# Tuning a minibinder against a bacterial kinase

A glutamate stands out at this site on a Pseudomonadota kinase, its charge set in a helical surface rich in alanine and other nonpolar residues. A 65-residue minibinder covers that surface.

Target sequence: MLMVLGGLPGTGKTTIARELAARFPCAYLRIDTIEQALIRSAALEEVGPAGYAVACELARSNLALGMSVIADCVNPLPVTREAWRAVAASTSSGLLELEIVCSDPVEHRRRVESRKADISGHVPPTWEAVARHEYEAWTTSRLVIDSAVVSASEAATLILDRPRSQAAGE

Starting binder: SVDFFDDLSDSDRKVFKELFKKHFGDKELEDIDDSDFYASLSDSEYRRVMGIIISLFFKYYKRRR

A model of the two together, with the target as the first chain:
């Protein structure tokens, strides 16, 4: 199973992803971590899409071994969403596409502005950077989780207890 | 899906079309799910297709600048 947790910075996707990862054996792939490692070790000013390229290769390898994968990324574009779909399909793996949102804009801004770095060398974005972040509206099925309404623990329970009757990942 | 396909170069689009014909022959595009297409690819074919997808993301990234 590949679970892709998308959403803007400050929506709580990393907190939810960690809660999920604590509940079952999986590979947890956070693109921010991969990108910071590339910047730090290669002295790059920017990595472009290299974080997604690395994460997709690691996800495919783990899925092929029968390991579930959680991907933690913004997932902002049709092309990034297609990359994850190709990974899951190429390994005959189930796919769950999630969009983590925070429907309370005051709370979302507060979370972004009060956030502390949890990756060495990573500077969390300003609210202005989040507000102008490239993020195309979804035109395809996904599971929407509103972190203004549910806690990370409740979100993880909702995700894991979800019936597999929907065709969103196929 | 179809929406990123229109942004591909002619040569990259030809790669997708050739692989589709190789694995599904004269079947219509609407008769084959995107997931079945990706599942049909050999490891080397998958790497080629994924390279095209990631390169398109490079184009979106550069367009922001």
């Amino acid at each position: 199973m590949l679970m892709v947790l998308g959403g803007l910075p400050g929506t709580g996707k990393t907190t939810i992803a960690r809660e999920l990862a604590a509940r079952f054996p999986c590979a947890y792939l956070r693109i921010d971590t991969i990108e910071q490692a590339l910047i730090r070790s290669a002295a790059l000013e920017e990595v472009g899409p290299a974080g997604y390229a690395v994460a997709c290769e690691l996800a495919r390898s783990n899925l092929a071994l029968g390991m579930s994968v959680i991907a933690d990324c913004v997932n902002p574009l049709p092309v990034t969403r297609e990359a994850w779909r190709a990974v899951a399909a190429s390994t005959s793996s189930g796919l769950l596409e999630l969009e983590i949102v925070c429907s309370d804009p005051v709370e979302h801004r507060r979370r972004v502005e009060s956030r502390k770095a949890d990756i060495s060398g990573h500077v969390p974005p300003t609210w202005e950077a989040v507000a102008r972040h490239e993020y195309e509206a979804w035109t395809t099925s996904r599971l929407v989780i509103d972190s203004a309404v549910v806690s990370a623990s409740e979100a993880a329970t909702l995700i894991l207890d979800r019936p597999r009757s929907q065709a969103a990942g196929e | 899906s179809v929406d990123f396909f229109d942004d591909l170069s002619d040569s990259d689009r030809k790669v997708f079309k050739e692989l589709f014909k190789k694995h599904f022959g004269d079947k219509e595009l609407e008769d084959i799910d995107d997931s079945d297409f990706y599942a049909s690819l050999s490891d080397s074919e998958y790497r080629r297709v994924m390279g095209i997808i990631i390169s398109l993301f490079f184009k979106y990234y550069k367009r922001r600048r």

The glutamate is target Glu82, and the binder's N-terminal loop and second helix both approach it. The binder's third helix supplies most of the remaining interface, running from target Arg60 across Ala83 and Val79 to Pro49.

All structures and changes in binding here come from computation, not measurement. Each mutant is compared with the parent sequence, meaning the best design up to that point.

## Arg63Asn

Binder Arg63, near the end of the third helix, only grazes target Glu134. Against the parent sequence, the Arg63Asn mutant roughly ties on predicted affinity and is not kept. The asparagine finds no lasting contact, and although neighbouring binder Arg64 gains a salt bridge to Glu134, no net benefit shows.

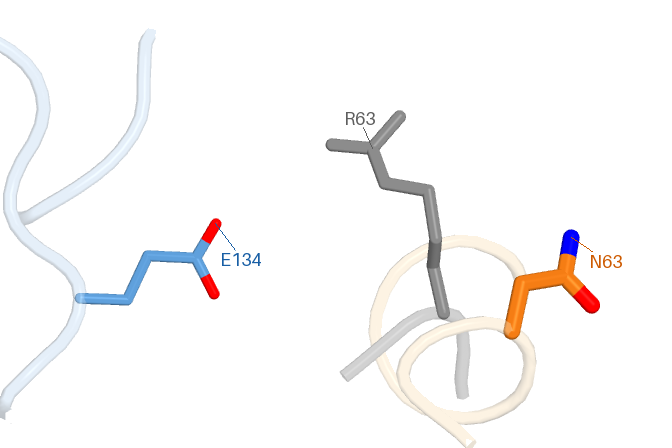
Arg63Asn near target Glu134, with the old side chain in gray, the new one in orange and the target in blue. Here and below, any dashes link polar atoms that lie close in one sampled model; the text follows the consensus of the predictions, so the two can differ.

## Ser1Lys

Binder Ser1 makes a backbone hydrogen bond to target Glu82. Introduced into this binder, Ser1Lys is a predicted setback for binding, so serine stays. Lysine might seem a natural partner for glutamate, but it settles on nothing and the hydrogen bond disappears. The chain end may be too mobile to hold a charge pair.

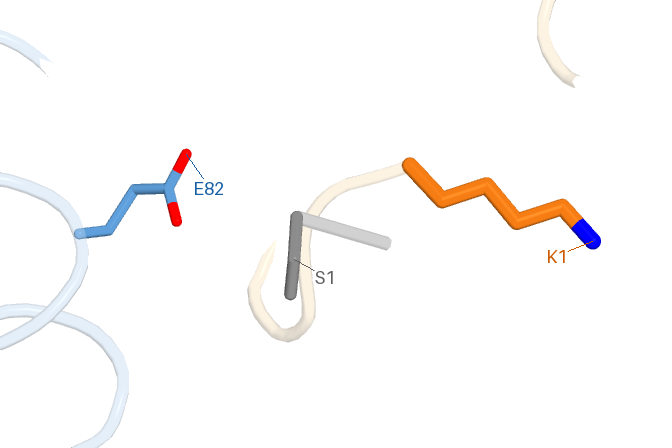
Ser1Lys beside target Glu82.

## Tyr38Arg

Binder Tyr38, on the second helix, hydrogen-bonds to target Glu82 and lies against Glu82, Ala86 and Ala89. The Tyr38Arg mutant probably binds the target far worse and is dropped. It cannot be placed reliably, so its contacts are unknown. Presumably a flexible, charged chain cannot replace a ring that covers alanines while presenting a hydroxyl to the glutamate.

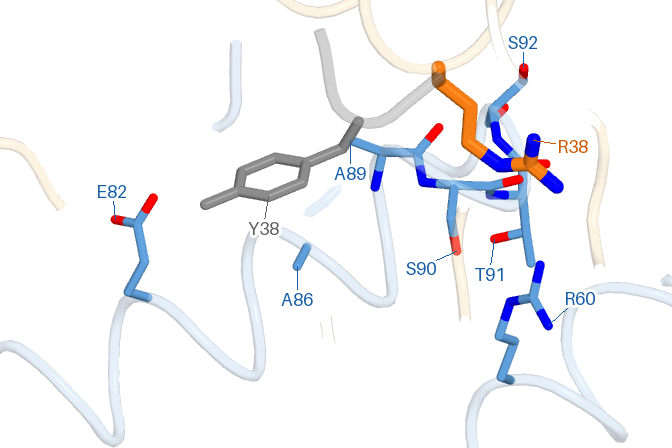
Tyr38Arg laid onto the parent's pose, with target residues including Glu82, Ala86 and Ala89.

## Arg63His

Here histidine replaces binder Arg63, with its glancing approach to target Glu134. In the prediction, the mutant performs on par with the parent sequence, which is retained. Like asparagine, histidine makes no persistent contact, suggesting that this position contributes little.

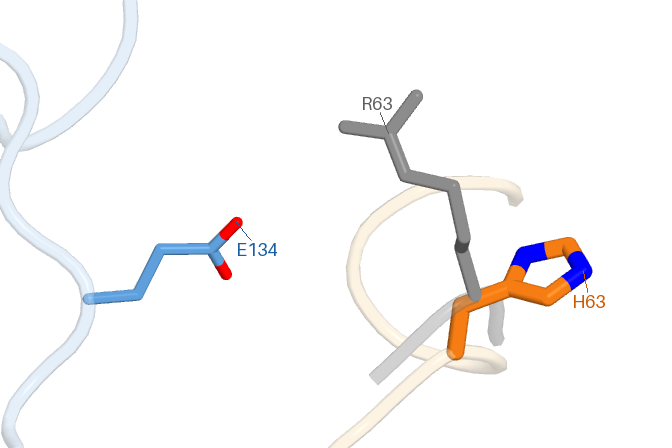
Arg63His with target Glu134.

## Tyr46Leu

Binder Tyr46, early in the third helix, rests against target Arg60, Ala86 and Ser90. With Tyr46Leu, the design likely ranks far below the parent sequence as a binder, and tyrosine stays. No trustworthy pose emerges. A reasonable inference is that the shorter, branched leucine cannot span the surface that the flat ring covers.

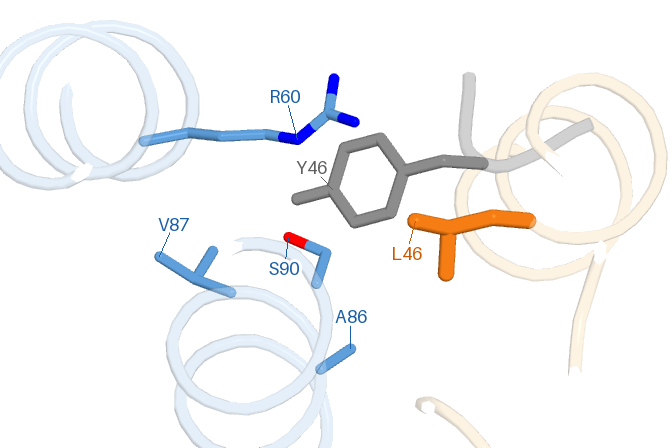
Tyr46Leu among target Arg60, Ala86, Val87 and Ser90.

## Tyr38Pro

This mutation puts proline in place of binder Tyr38, the ring over target Glu82, Ala86 and Ala89. The mutant is predicted to be a worse binder than the parent sequence and is set aside. Proline merely brushes Ala89, while binder Asp34 now meets target Thr140 and binder Phe37 meets target Arg85 and Ala86. These contacts apparently do not repay the loss of the ring and its hydrogen bond, and proline may also strain the helix.

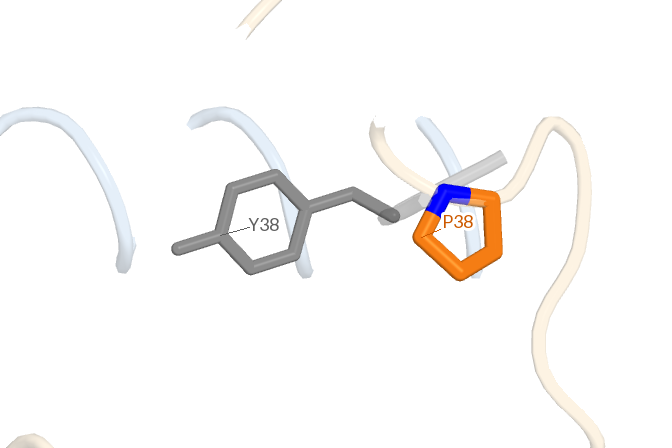
Tyr38Pro with the old binder laid onto the new pose and no target residue near enough to draw.

## Tyr61Trp

Binder Tyr61, late in the third helix, lies over target Gly48. Against the parent sequence, the Tyr61Trp mutant wins on predicted affinity and is carried forward. Tryptophan keeps Gly48 and extends to Glu46 and Pro49. Glycine leaves the backbone accessible, which probably suits a broader ring. Elsewhere, binder Phe58 gains target Ala50 and binder Arg64 forms a salt bridge to target Glu134, while binder Ile54 loses touch with Pro49.

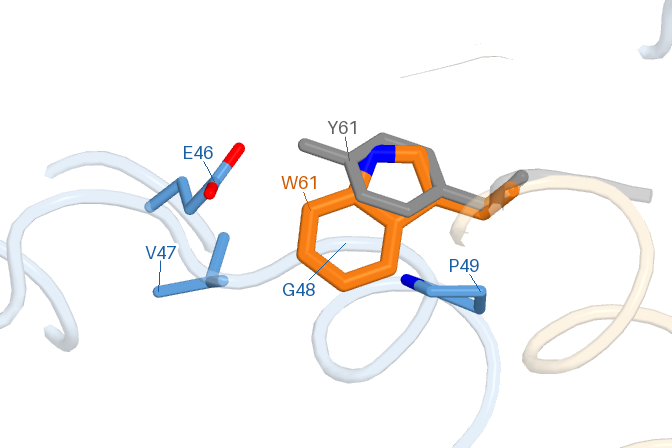
Tyr61Trp beside target Glu46, Val47, Gly48 and Pro49.

## Ile54Phe

Binder Ile54, midway along the third helix, now leans only on target Ala53. Ile54Phe is a computed improvement for binding and joins the parent sequence. The ring reaches target Pro49, Tyr52, Ala53, Cys56 and Ala83, bridging two helices, although binder Phe58 gives up target Ala50. The small residues here seem to leave a hollow that isoleucine underfills.

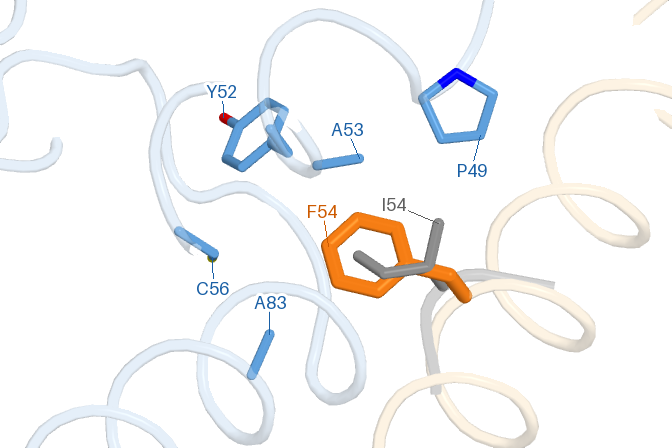
Ile54Phe among target Pro49, Tyr52, Ala53, Cys56 and Ala83.

## Ser35Gly

Binder Ser35, on the second helix, just skims target Ala89. The Ser35Gly mutant probably binds about equally well and is not adopted. Glycine keeps the same marginal contact. Binder Tyr38 picks up target Arg85 and binder Ile53 picks up target Val79, but these adjustments appear to count for little.

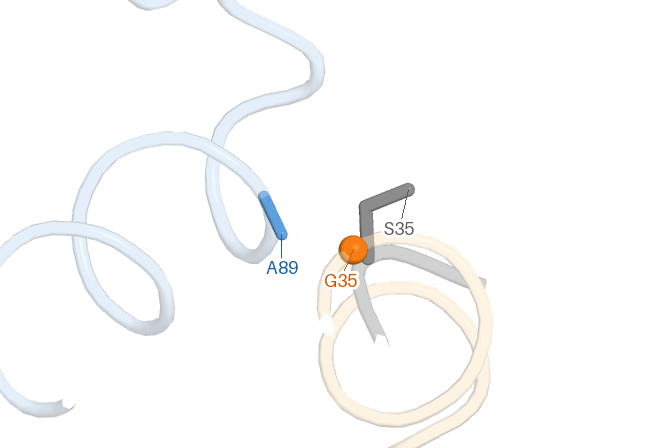
Ser35Gly near target Ala89.

## Met50Leu

Binder Met50, a helical turn from Phe54, sits against target Cys56 and Ala83. In the model, the Met50Leu mutant performs worse than the parent sequence, so methionine remains. Leucine holds Ala83 but loses Cys56, suggesting that the spot needs methionine's longer, unbranched reach. A new hydrogen bond from binder Asp3 to target Thr139 does not compensate.

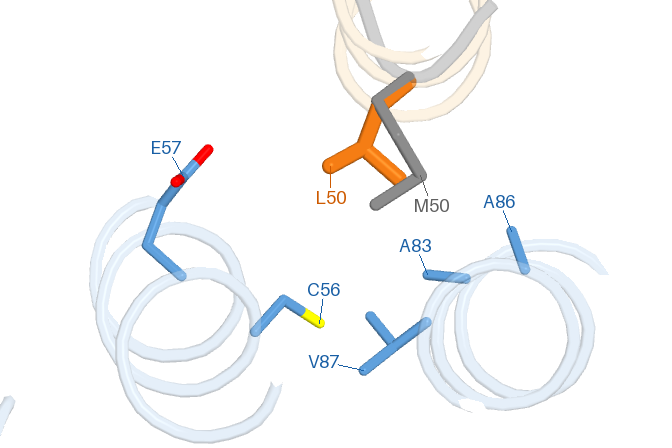
Met50Leu with target Cys56, Glu57, Ala83, Ala86 and Val87.

## Asp34Met

Binder Asp34, on the second helix, holds its negative charge close to that of target Glu82. With Asp34Met, the design likely ranks above the parent sequence as a binder, and it takes over that role. Methionine hardly contacts Glu82, so relief of repulsion is a more plausible cause than new packing. The hydrogen bond from binder Asp3 to target Thr139 appears here too and may contribute.

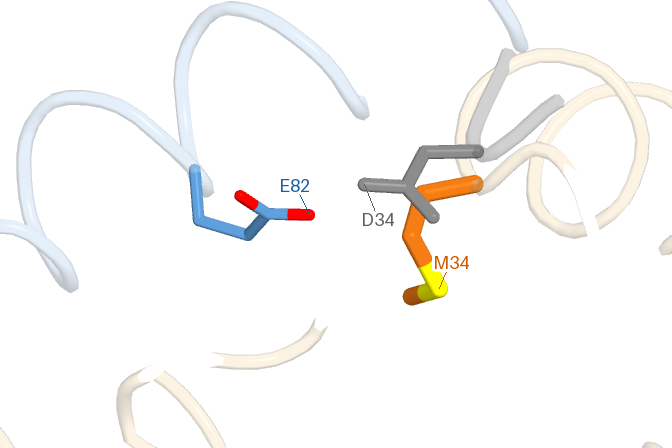
Asp34Met beside target Glu82.

## Asp3Glu

Binder Asp3, in the N-terminal loop, now hydrogen-bonds to target Thr139. The Asp3Glu mutant is expected to be a better binder than the parent sequence and is kept. Glutamate preserves the bond and also lies against target Pro78, as does neighbouring binder Phe4. Since the charge is unchanged, the extra methylene probably lets the loop settle onto the proline while still reaching the threonine.

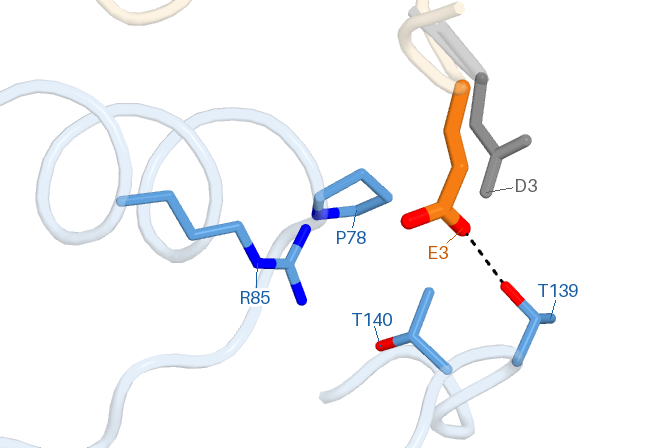
Asp3Glu with target Pro78, Arg85, Thr139 and Thr140.

## Phe4Tyr

Binder Phe4 nestles against target Pro78, Val79 and Glu82. Against the parent sequence, the Phe4Tyr mutant loses on predicted affinity and is discarded. Tyrosine retains Val79 and Glu82 but slips off Pro78. Its hydroxyl gains no hydrogen bond to the target, and accommodating that polar group may displace the ring.

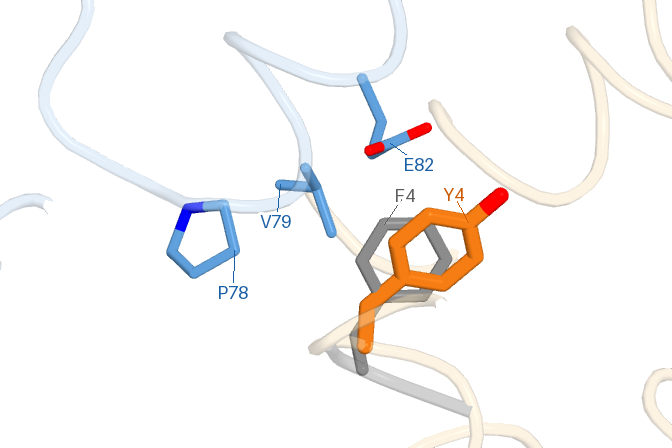
Phe4Tyr beside target Pro78, Val79 and Glu82.

## Tyr60Leu

Binder Tyr60, late in the third helix, contacts target Val79. Tyr60Leu is a neutral change for modelled binding, so the parent sequence stands. Leucine only skirts target Leu77 and Val79, and binder Tyr38 loses its contact with target Arg85. That this looser packing is tolerated suggests a minor role for the ring at position 60.

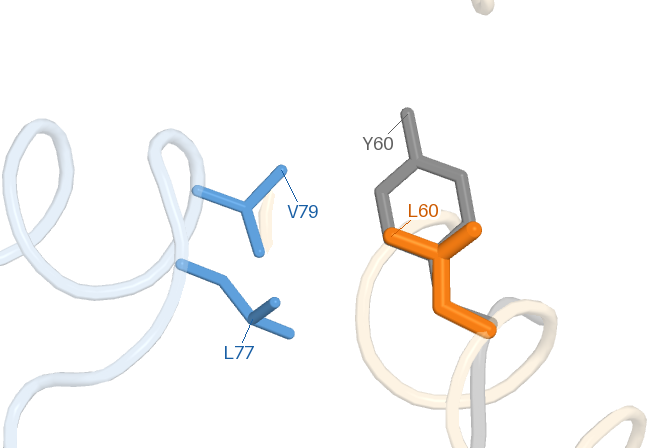
Tyr60Leu near target Leu77 and Val79.

## Phe58Tyr

Binder Phe58, also on the third helix, rests on target Pro49. The Phe58Tyr mutant probably binds about as well as the parent sequence and is not taken forward. The ring keeps its place on the proline, and the added hydroxyl, with no partner on the target, may simply face solvent.

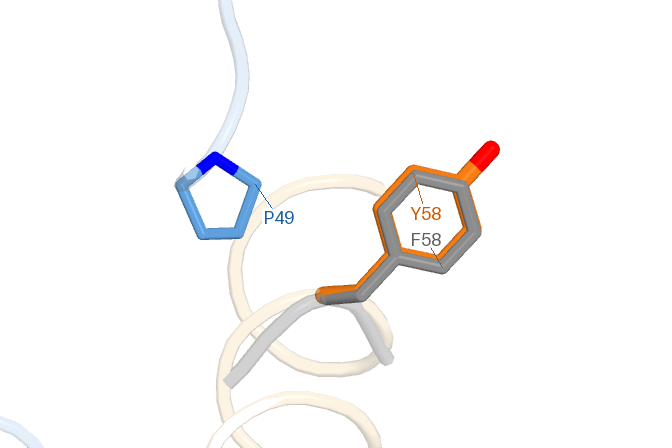
Phe58Tyr beside target Pro49.

## Ser35Gly alongside Asp3Glu + Asp34Met

The glycine mutation recurs in a parent sequence that now has methionine next door, with binder Ser35 still at the fringe of target Ala89. The mutant is predicted to perform on par with that parent, and serine stays. The faint contact is unchanged, so the serine side chain seems dispensable in both backgrounds.

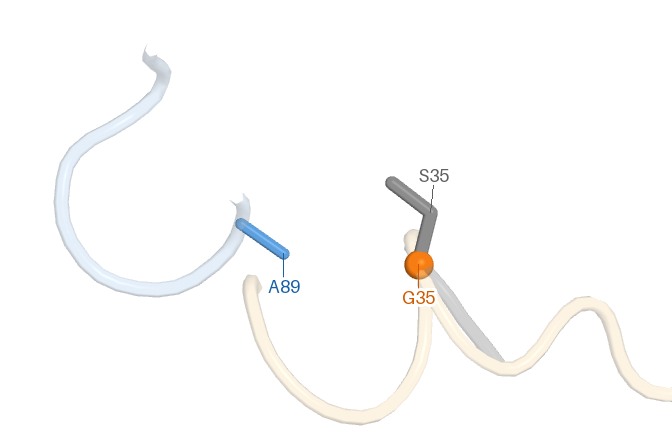
Ser35Gly and target Ala89.

## Arg64Asn

Binder Arg64, at the end of the third helix, lies along target Glu134 and forms a salt bridge with it. With Arg64Asn, the design likely ranks alongside the parent sequence as a binder, and arginine is retained. Asparagine hydrogen-bonds to the same glutamate. Either that bond is an adequate substitute, or this peripheral charge pair is worth little.

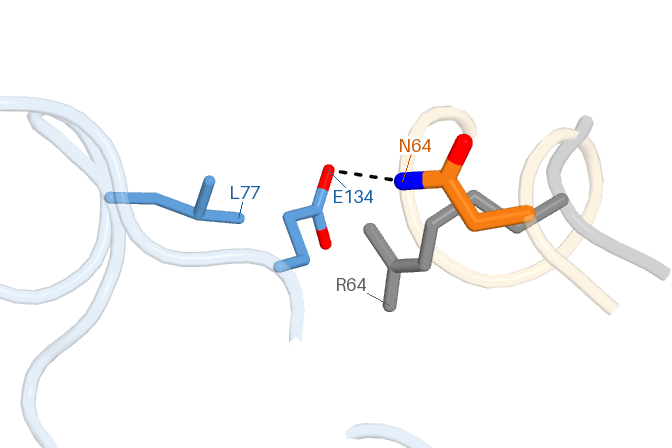
Arg64Asn with target Leu77 and Glu134.

## Asp3Glu + Asp34Met + Ile54Phe + Tyr61Trp

The best design carries these four mutations. It is predicted to bind far better than the starting binder, and its interface is modelled with confidence.

Final binder: SVEFFDDLSDSDRKVFKELFKKHFGDKELEDIDMSDFYASLSDSEYRRVMGIIFSLFFKYWKRRR

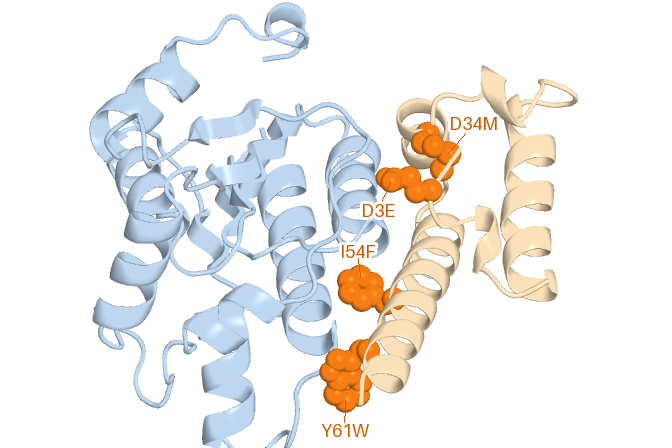
The whole final complex, with the target in pale blue, the binder in pale orange and the side chains that differ from the start as orange spheres.

## What this target wants

The predictions favor broad aromatic side chains over the target's small residues. On the binder, that means phenylalanine at 54 between the two target helices, tryptophan at 61 over Gly48 and Pro49, and tyrosines at 38 and 46 around Ala86. Methionine at 50 is preferred to leucine. Binder Phe57 packs widely and binder Asp43 pairs with target Arg60, though neither is tested by mutation.

Around target Glu82, the favored binder has a hydrogen-bonding tyrosine at 38 and an uncharged methionine at 34. Its N-terminal loop does best with glutamate at 3 reaching target Thr139 and phenylalanine at 4 covering target Pro78. Binder positions 35, 58, 60, 63 and 64 tolerate the substitutions tried, without gaining from them.

The predictions argue against aspartate at binder position 34, lysine at 1 and a ring hydroxyl at 4, and most strongly against giving up the tyrosines at 38 and 46.